Substitutions in a nanobody against a DUF1311 domain-containing protein

The surface that the nanobody covers on its target, a DUF1311 domain-containing protein from an unclassified Acidovorax, is built from helices and mixes acidic side chains with hydrophobic ones. All structures and effects described here come from computation and not from experiment.

Target sequence: MSVVDSWRIWMAILLVLAGGGAVAATRCDKIERVDALNECLGDEFGMADKALNSAYAELRRKLTPERQEVLKKAETSWIALRDNDCDFEASAAAGGTAYQSLYLSCQIHTTKRRIRLLQDWRKRSL

Starting nanobody: QVQLQESGGGLVQPGGSLRLSCAASGTSYSGAIMGWYRQAPGKERELVASIRSLDITNYAESVEGRFTISRDNVKNTLYLQMNSLKPEDTAMYYCRDFVRMSWGQGTQVTVSS

Predicted starting complex, target first:
Amino acid sequence: MSVVDSWRIWMAILLVLAGGGAVAATRCDKIERVDALNECLGDEFGMADKALNSAYAELRRKLTPERQEVLKKAETSWIALRDNDCDFEASAAAGGTAYQSLYLSCQIHTTKRRIRLLQDWRKRSL
Amino acid sequence: QVQLQESGGGLVQPGGSLRLSCAASGTSYSGAIMGWYRQAPGKERELVASIRSLDITNYAESVEGRFTISRDNVKNTLYLQMNSLKPEDTAMYYCRDFVRMSWGQGTQVTVSS
Repeated sequence: MSVVDSWRIWMAILLVLAGGGAVAATRCDKIERVDALNECLGDEFGMADKALNSAYAELRRKLTPERQEVLKKAETSWIALRDNDCDFEASAAAGGTAYQSLYLSCQIHTTKRRIRLLQDWRKRSL
Repeated sequence: QVQLQESGGGLVQPGGSLRLSCAASGTSYSGAIMGWYRQAPGKERELVASIRSLDITNYAESVEGRFTISRDNVKNTLYLQMNSLKPEDTAMYYCRDFVRMSWGQGTQVTVSS
């Protein structure tokens, strides 16, 4: 069920985008070889991580030093949660070849959601 | 494919310091989640320090306060600053990219009088 949940997240994204226009698909969608898929997902996560660092830095610039520490605590807790949740989702494939791709897919998705939250906080002048 | 090359190991007296470097090369490299491991003779390879999103770091209890992990994303280089070295720190030190599941070749650190 948890492996299906990760796939269902991808399917839900595709359905939403297909209704509104061309899918801004991950470039990894059609890769069948596990090693090539993991390399592609690794690149996608790397890009998401850079975007996360940028969104975090942009928000920090609007904050007092005291509020920067509050934000740091929140984001540190969230990174731990992200990684643990993604480990749980991928654990259905523990010891198998699908573990890493499920883990990375989860990290990409959750990181993109967090980027939007940080950007929303910045817009509200928090 | 990313390739990792460690450097900076050597022989040092107890109480001394070393700085290890891990240069990443290859195609595009992000270095999003990186770490240092070490392996002493006859022991399992163990995590020493890691750095992940937002430069959040984690350290093995045995090195906390003495070692500092950092990175330079412009140079695609990971660092381990090792201070107050002890004979127990003698090991082969390895750099790892957790996202790509890749390892460096290792650099030897020997702490001996």

Numbering runs sequentially along each chain and follows no antibody scheme. Each round modifies the best design so far, which changes only when a variant improves on it.

The first round makes S53T in CDR2, where the serine hydrogen-bonds to target D49 and R82 and lies against I79. Predicted affinity turns out lower. Threonine keeps these contacts and adds target L52, so the contacts do not explain the loss.

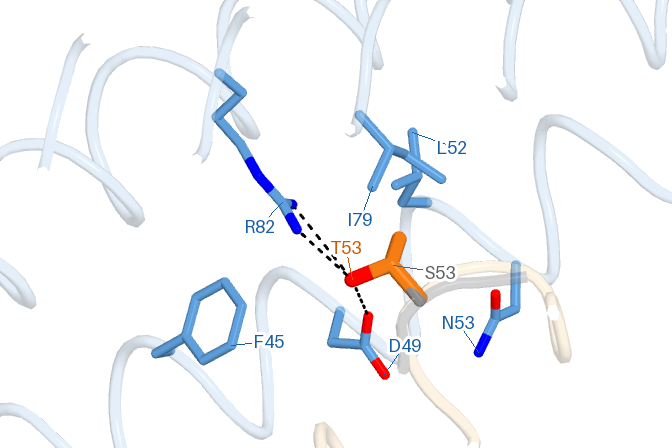
S53T near target D49, L52, I79 and R82, with the old side chain gray, the new one orange and target residues blue. Throughout, dashed lines are the polar contacts of just the one model drawn; the discussion ignores those that don't recur across predictions.

Next, I56G removes a CDR2 side chain that rests on target T76. The computed effect is about neutral. Glycine makes no lasting contact, suggesting that this packing contributes little, although new polar contacts with target E39 elsewhere may compensate.

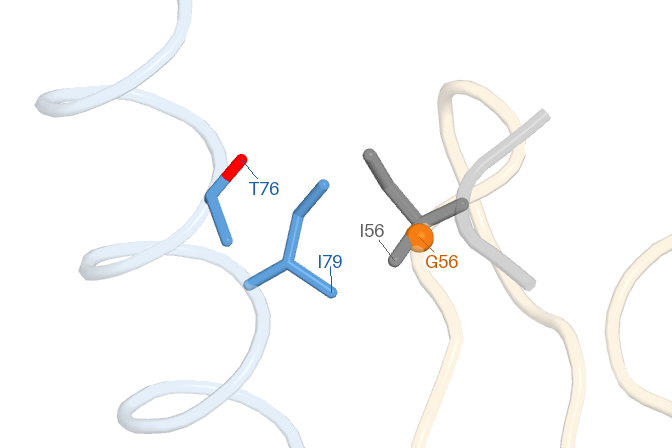
I56G beside target T76 and I79.

The third round pairs S28P in CDR1 with R100S in CDR3. The serine grazes target D43, while the arginine forms a salt bridge with it and lies against G42. This binder is predicted to hold the target better, and both substitutions are carried forward. P28 packs against target E39, S100 brushes target Q100, and binder M101 gains target Y99. The salt bridge is evidently dispensable here, but neither substitution can be credited alone.

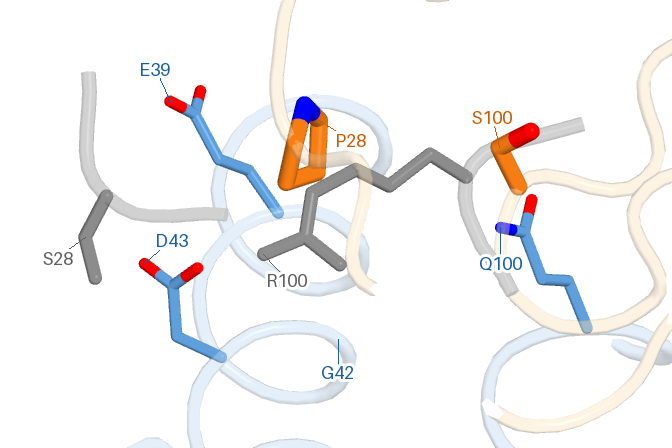
S28P and R100S with target E39, G42, D43 and Q100.

S30H then replaces a CDR1 serine that only skims target G46. The modelled complex is stabilized, and H30 is retained. Histidine hydrogen-bonds to target D43 and the G42 backbone and packs against both residues and G46. Glycines leave a helix backbone exposed, which probably gives a larger polar side chain room to settle.

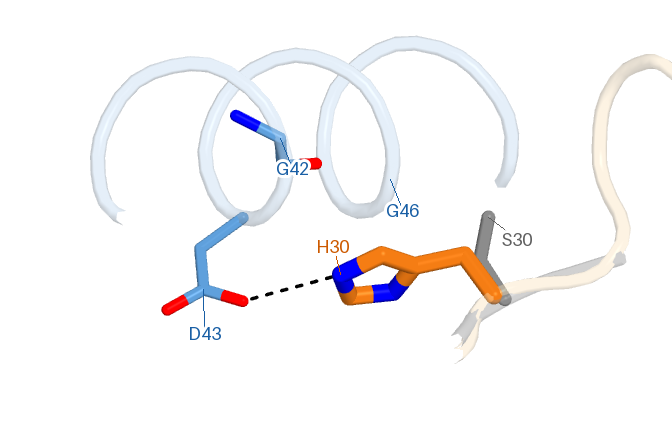
S30H beside target G42, D43 and G46.

Round five combines I56S with V99T. The isoleucine now touches target T76 and I79; the CDR3 valine packs against target G42 and F45 and bonds through its backbone to Q100. Together they appear to disfavor predicted binding strongly. No reliable binding position emerges. Since position 56 earlier tolerated glycine, a hydroxyl beside hydrophobic F45 is the likelier cause, though unproven.

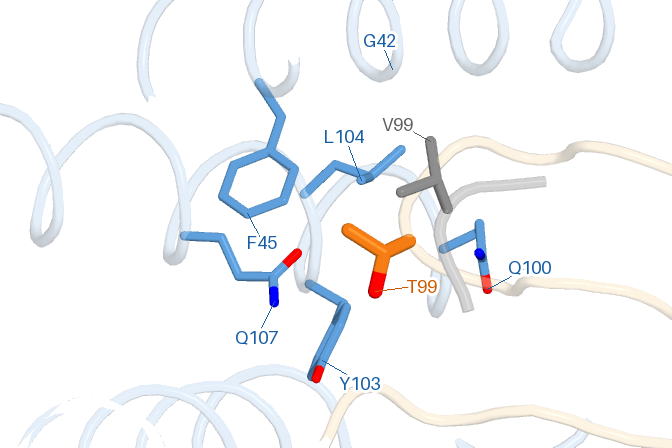
V99T with target G42, F45, Q100 and L104.

H30T exchanges the histidine that bonds to target G42 and D43 for a smaller polar residue. Predicted affinity is essentially unchanged, and H30 stays. Threonine touches only target G46, so the histidine's hydrogen bonds seem inessential; covering G46 more fully than serine does may be enough.

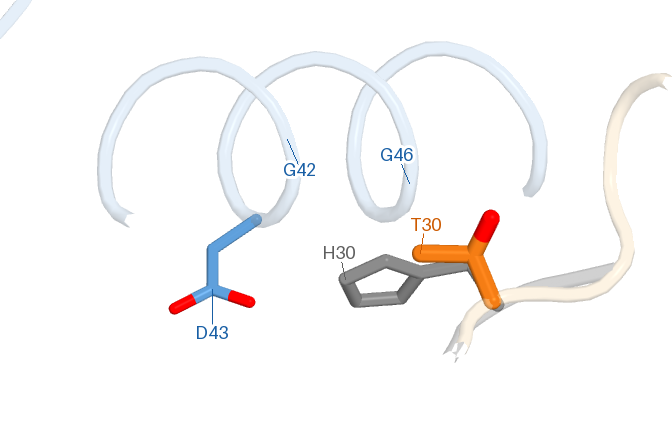
H30T beside target G42, D43 and G46.

H30K and V99G together alter that same histidine and the valine on target G42 and F45. The computed effect is severely detrimental. Lysine finds no stable partner despite the nearby acids, glycine keeps only the backbone bond to target Q100, and binder P28 leaves target E39. Lost hydrophobic packing plausibly contributes, but the two effects cannot be separated.

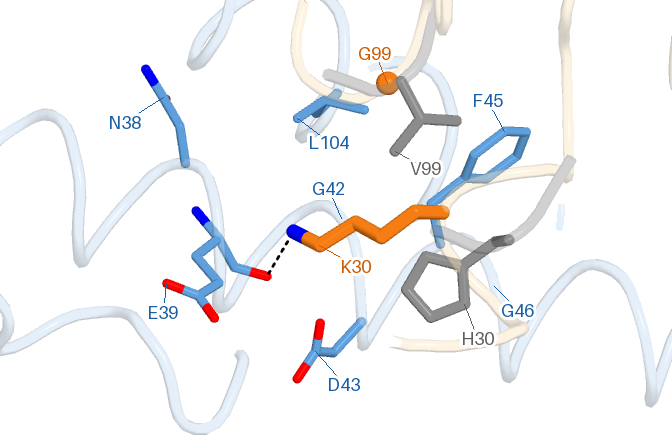
H30K and V99G with target E39, G42, D43 and F45.

In round eight, I56N and V99S replace the side chains resting on target T76 and I79 and on G42 and F45, respectively. The variant is expected to bind far worse than the best design so far. Its placement on the target is uncertain. All three replacements of V99 accompany large losses, which points to a need for nonpolar bulk, although none is made alone.

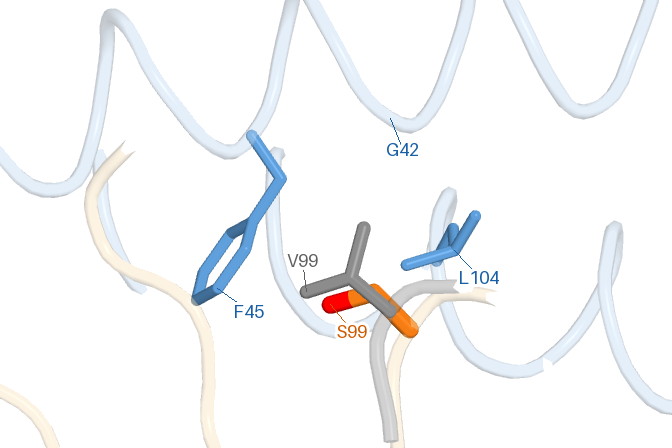
V99S, with the variant laid onto the earlier design's pose, near target G42, F45 and L104.

L54V shortens a CDR2 leucine that spans target L52, N53, Y56, E75 and I79. The predicted outcome is a less stable complex. Valine keeps the first three and makes a backbone bond to N53, but misses E75 and I79. It is probably too short to fill this site.

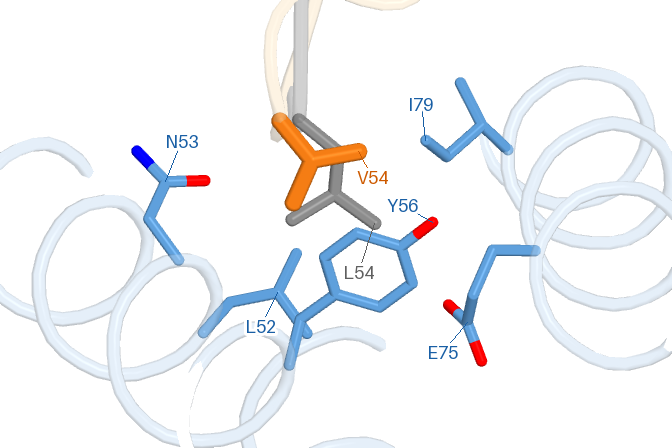
L54V among target L52, N53, Y56, E75 and I79.

Round ten introduces A32R, at a CDR1 alanine lying on target F45 and D49, and I56F, at the isoleucine on T76 and I79. Jointly they appear to disfavor modelled binding. Phenylalanine adds target K72 and E75, but arginine merely grazes K50, and binder P28 and H30 lose contacts. The long arginine may displace CDR1, although the blame cannot be assigned.

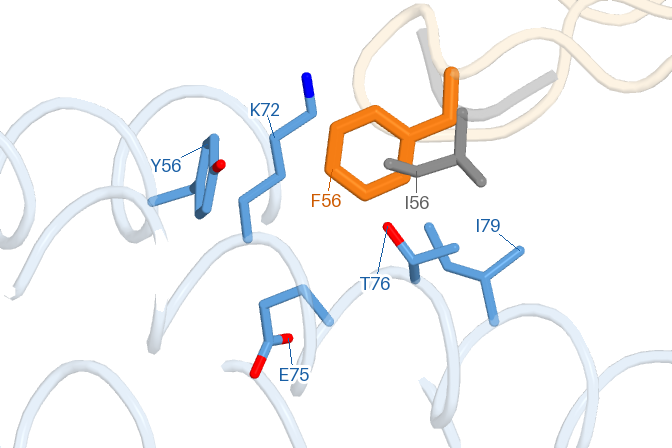
I56F with target K72, E75, T76 and I79.

S100I replaces the CDR3 serine, which in the best design so far bonds through its backbone to target Q100. Predicted affinity turns out much lower. Isoleucine makes no persistent contact, binder F98 instead bonds to Q100, and P28 and H30 lose their hold on target E39 and G42. This suggests a rearrangement of CDR3 that also disturbs CDR1.

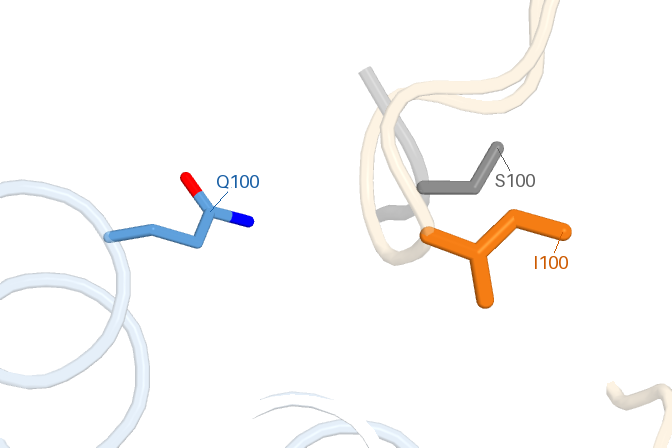
S100I beside target Q100.

F98L changes a CDR3 phenylalanine that has only marginal contact with target Y103. The computed effect is unfavorable. Leucine gains a backbone bond to target Q100, but binder H30 loses target G42 and M101 loses target Y99. The ring may help to position its neighbors.

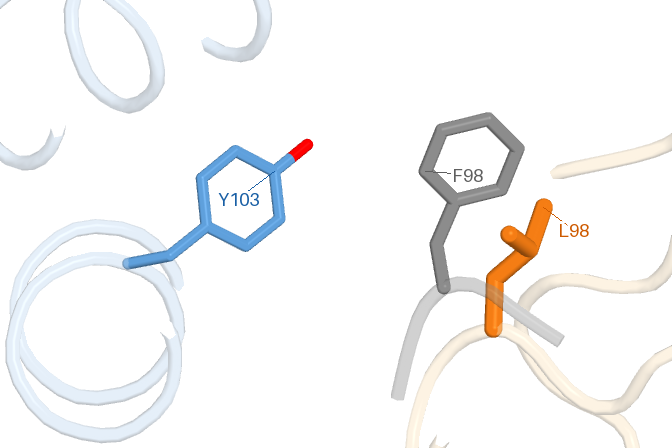
F98L near target Y103.

A32P and S100A follow, at the alanine on target F45 and D49 and the serine bonded to target Q100. This binder is predicted to attach far less well than the best design so far. Proline keeps the alanine's contacts, A100 has no regular partner, and CDR1 slips from target E39 as H30 moves toward K50. The partial resemblance to S100I implicates the lost serine, without clearing the proline.

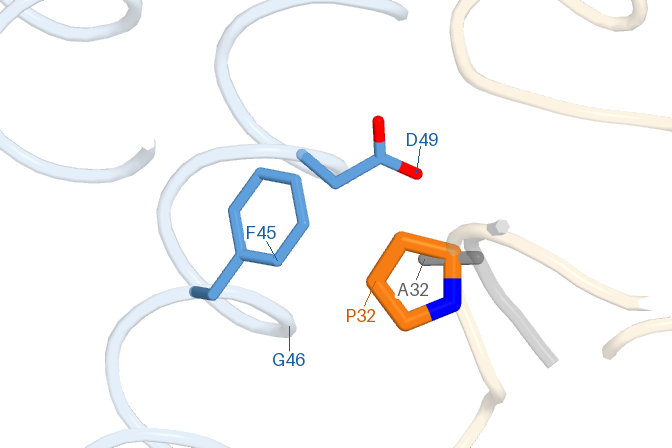
A32P with target F45, G46 and D49.

Round fourteen makes S100R and M101G in CDR3. The serine bonds to target Q100, and the methionine lies across target Y99, Q100 and Y103. The modelled complex is greatly destabilized. Arginine restores the salt bridge to target D43 and bonds to the G42 backbone, but glycine holds nothing and CDR1 again loses contacts. The charge pair apparently cannot make up for these losses.

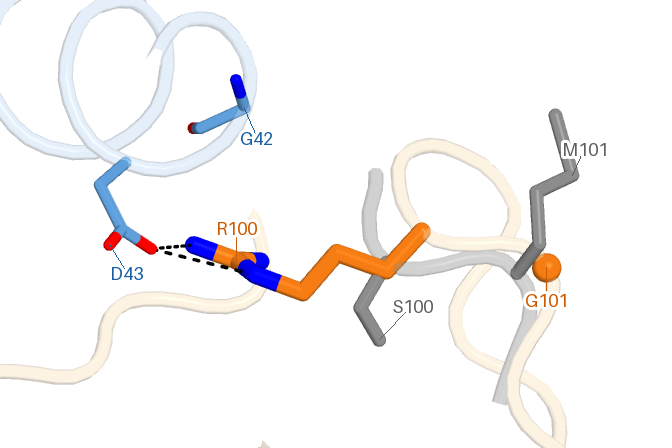
S100R and M101G, with the old binder laid onto the new pose, near target G42 and D43.

S100G strips the side chain from the serine whose backbone bonds to target Q100. Taken on its own, it appears to weaken predicted binding sharply. Glycine loses the contact, and binder M101 leaves target Y99 and Y103. With both larger and smaller replacements faring poorly, serine probably supports a particular loop shape.

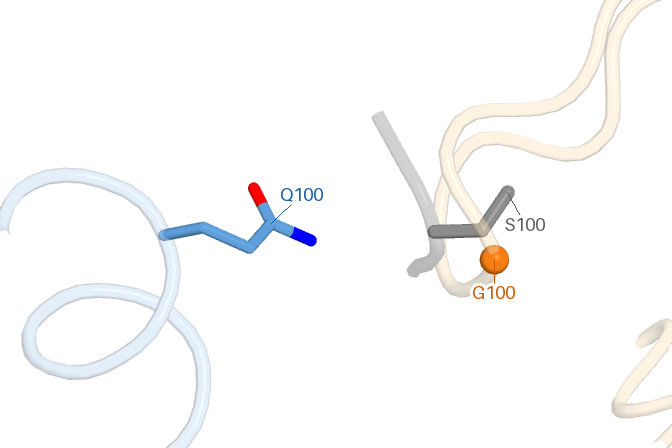
S100G beside target Q100.

A32T and I33L alter adjacent CDR1 residues, both touching target F45, with the alanine also on D49. Predicted affinity turns out higher, and both are kept. T32 packs against D49 and L33 against F45, while binder H30 and V99 no longer pack against target G42. No new partner explains the gain; a better fit from either or both is possible.

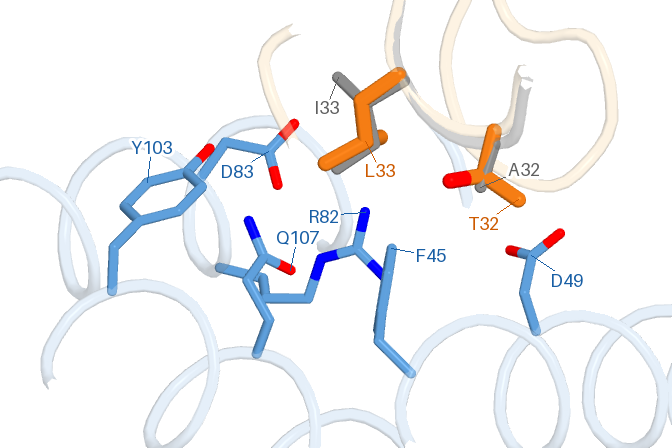
A32T and I33L near target F45 and D49.

H30S and L54F replace the histidine bonded to target G42 and D43 and the leucine spanning the site around target Y56. The computed effect is strongly detrimental. Serine has no dependable contact, whereas phenylalanine touches all the leucine's partners. Undoing the earlier gain at position 30 likely accounts for part of the loss, leaving the effect of the ring unresolved.

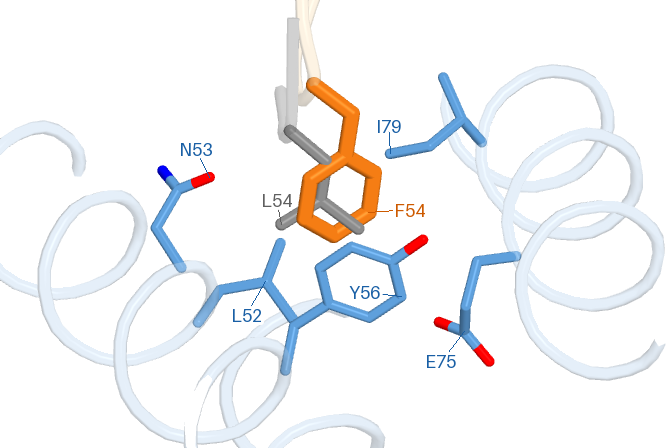
L54F among target L52, N53, Y56, E75 and I79.

The best design overall carries S28P, S30H, A32T, I33L and R100S. It is predicted to bind far better than the starting nanobody, with a confidently modelled interface.

Final nanobody: QVQLQESGGGLVQPGGSLRLSCAASGTPYHGTLMGWYRQAPGKERELVASIRSLDITNYAESVEGRFTISRDNVKNTLYLQMNSLKPEDTAMYYCRDFVSMSWGQGTQVTVSS

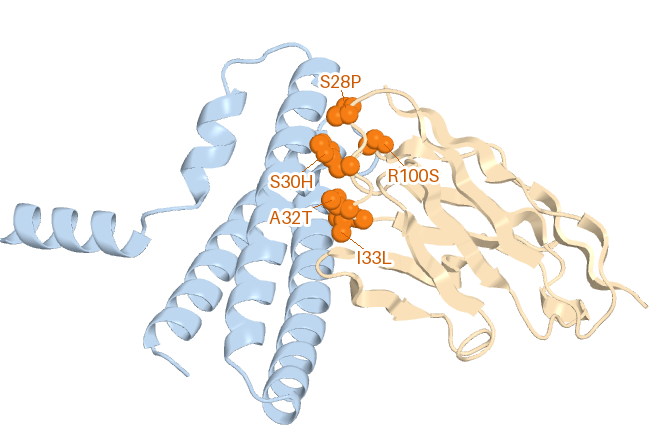
The final complex, with the target pale blue, the binder pale orange and side chains that differ from the start as orange spheres.

On this target, the predictions favor hydrophobic coverage of F45 by binder L33 and V99, of the target site around L52, Y56 and I79 by L54, and of target Y99 and Y103 by M101. In CDR1 they favor P28 against target E39, histidine or threonine at position 30 over G46, and T32 on D49, though P28, T32 and L33 are supported only in pairs. Serine is preferred at binder position 53, bonded to target D49 and R82, and at position 100, where it seems to shape CDR3 along with F98. Binder R52 retains its salt bridge to target D83 but is never varied, and position 56 appears less demanding. The predictions discourage shortening L54, replacing S100 or F98 and, on the evidence of paired substitutions, making position 99 small or polar, truncating M101, or adding long basic side chains simply because the target offers acids nearby.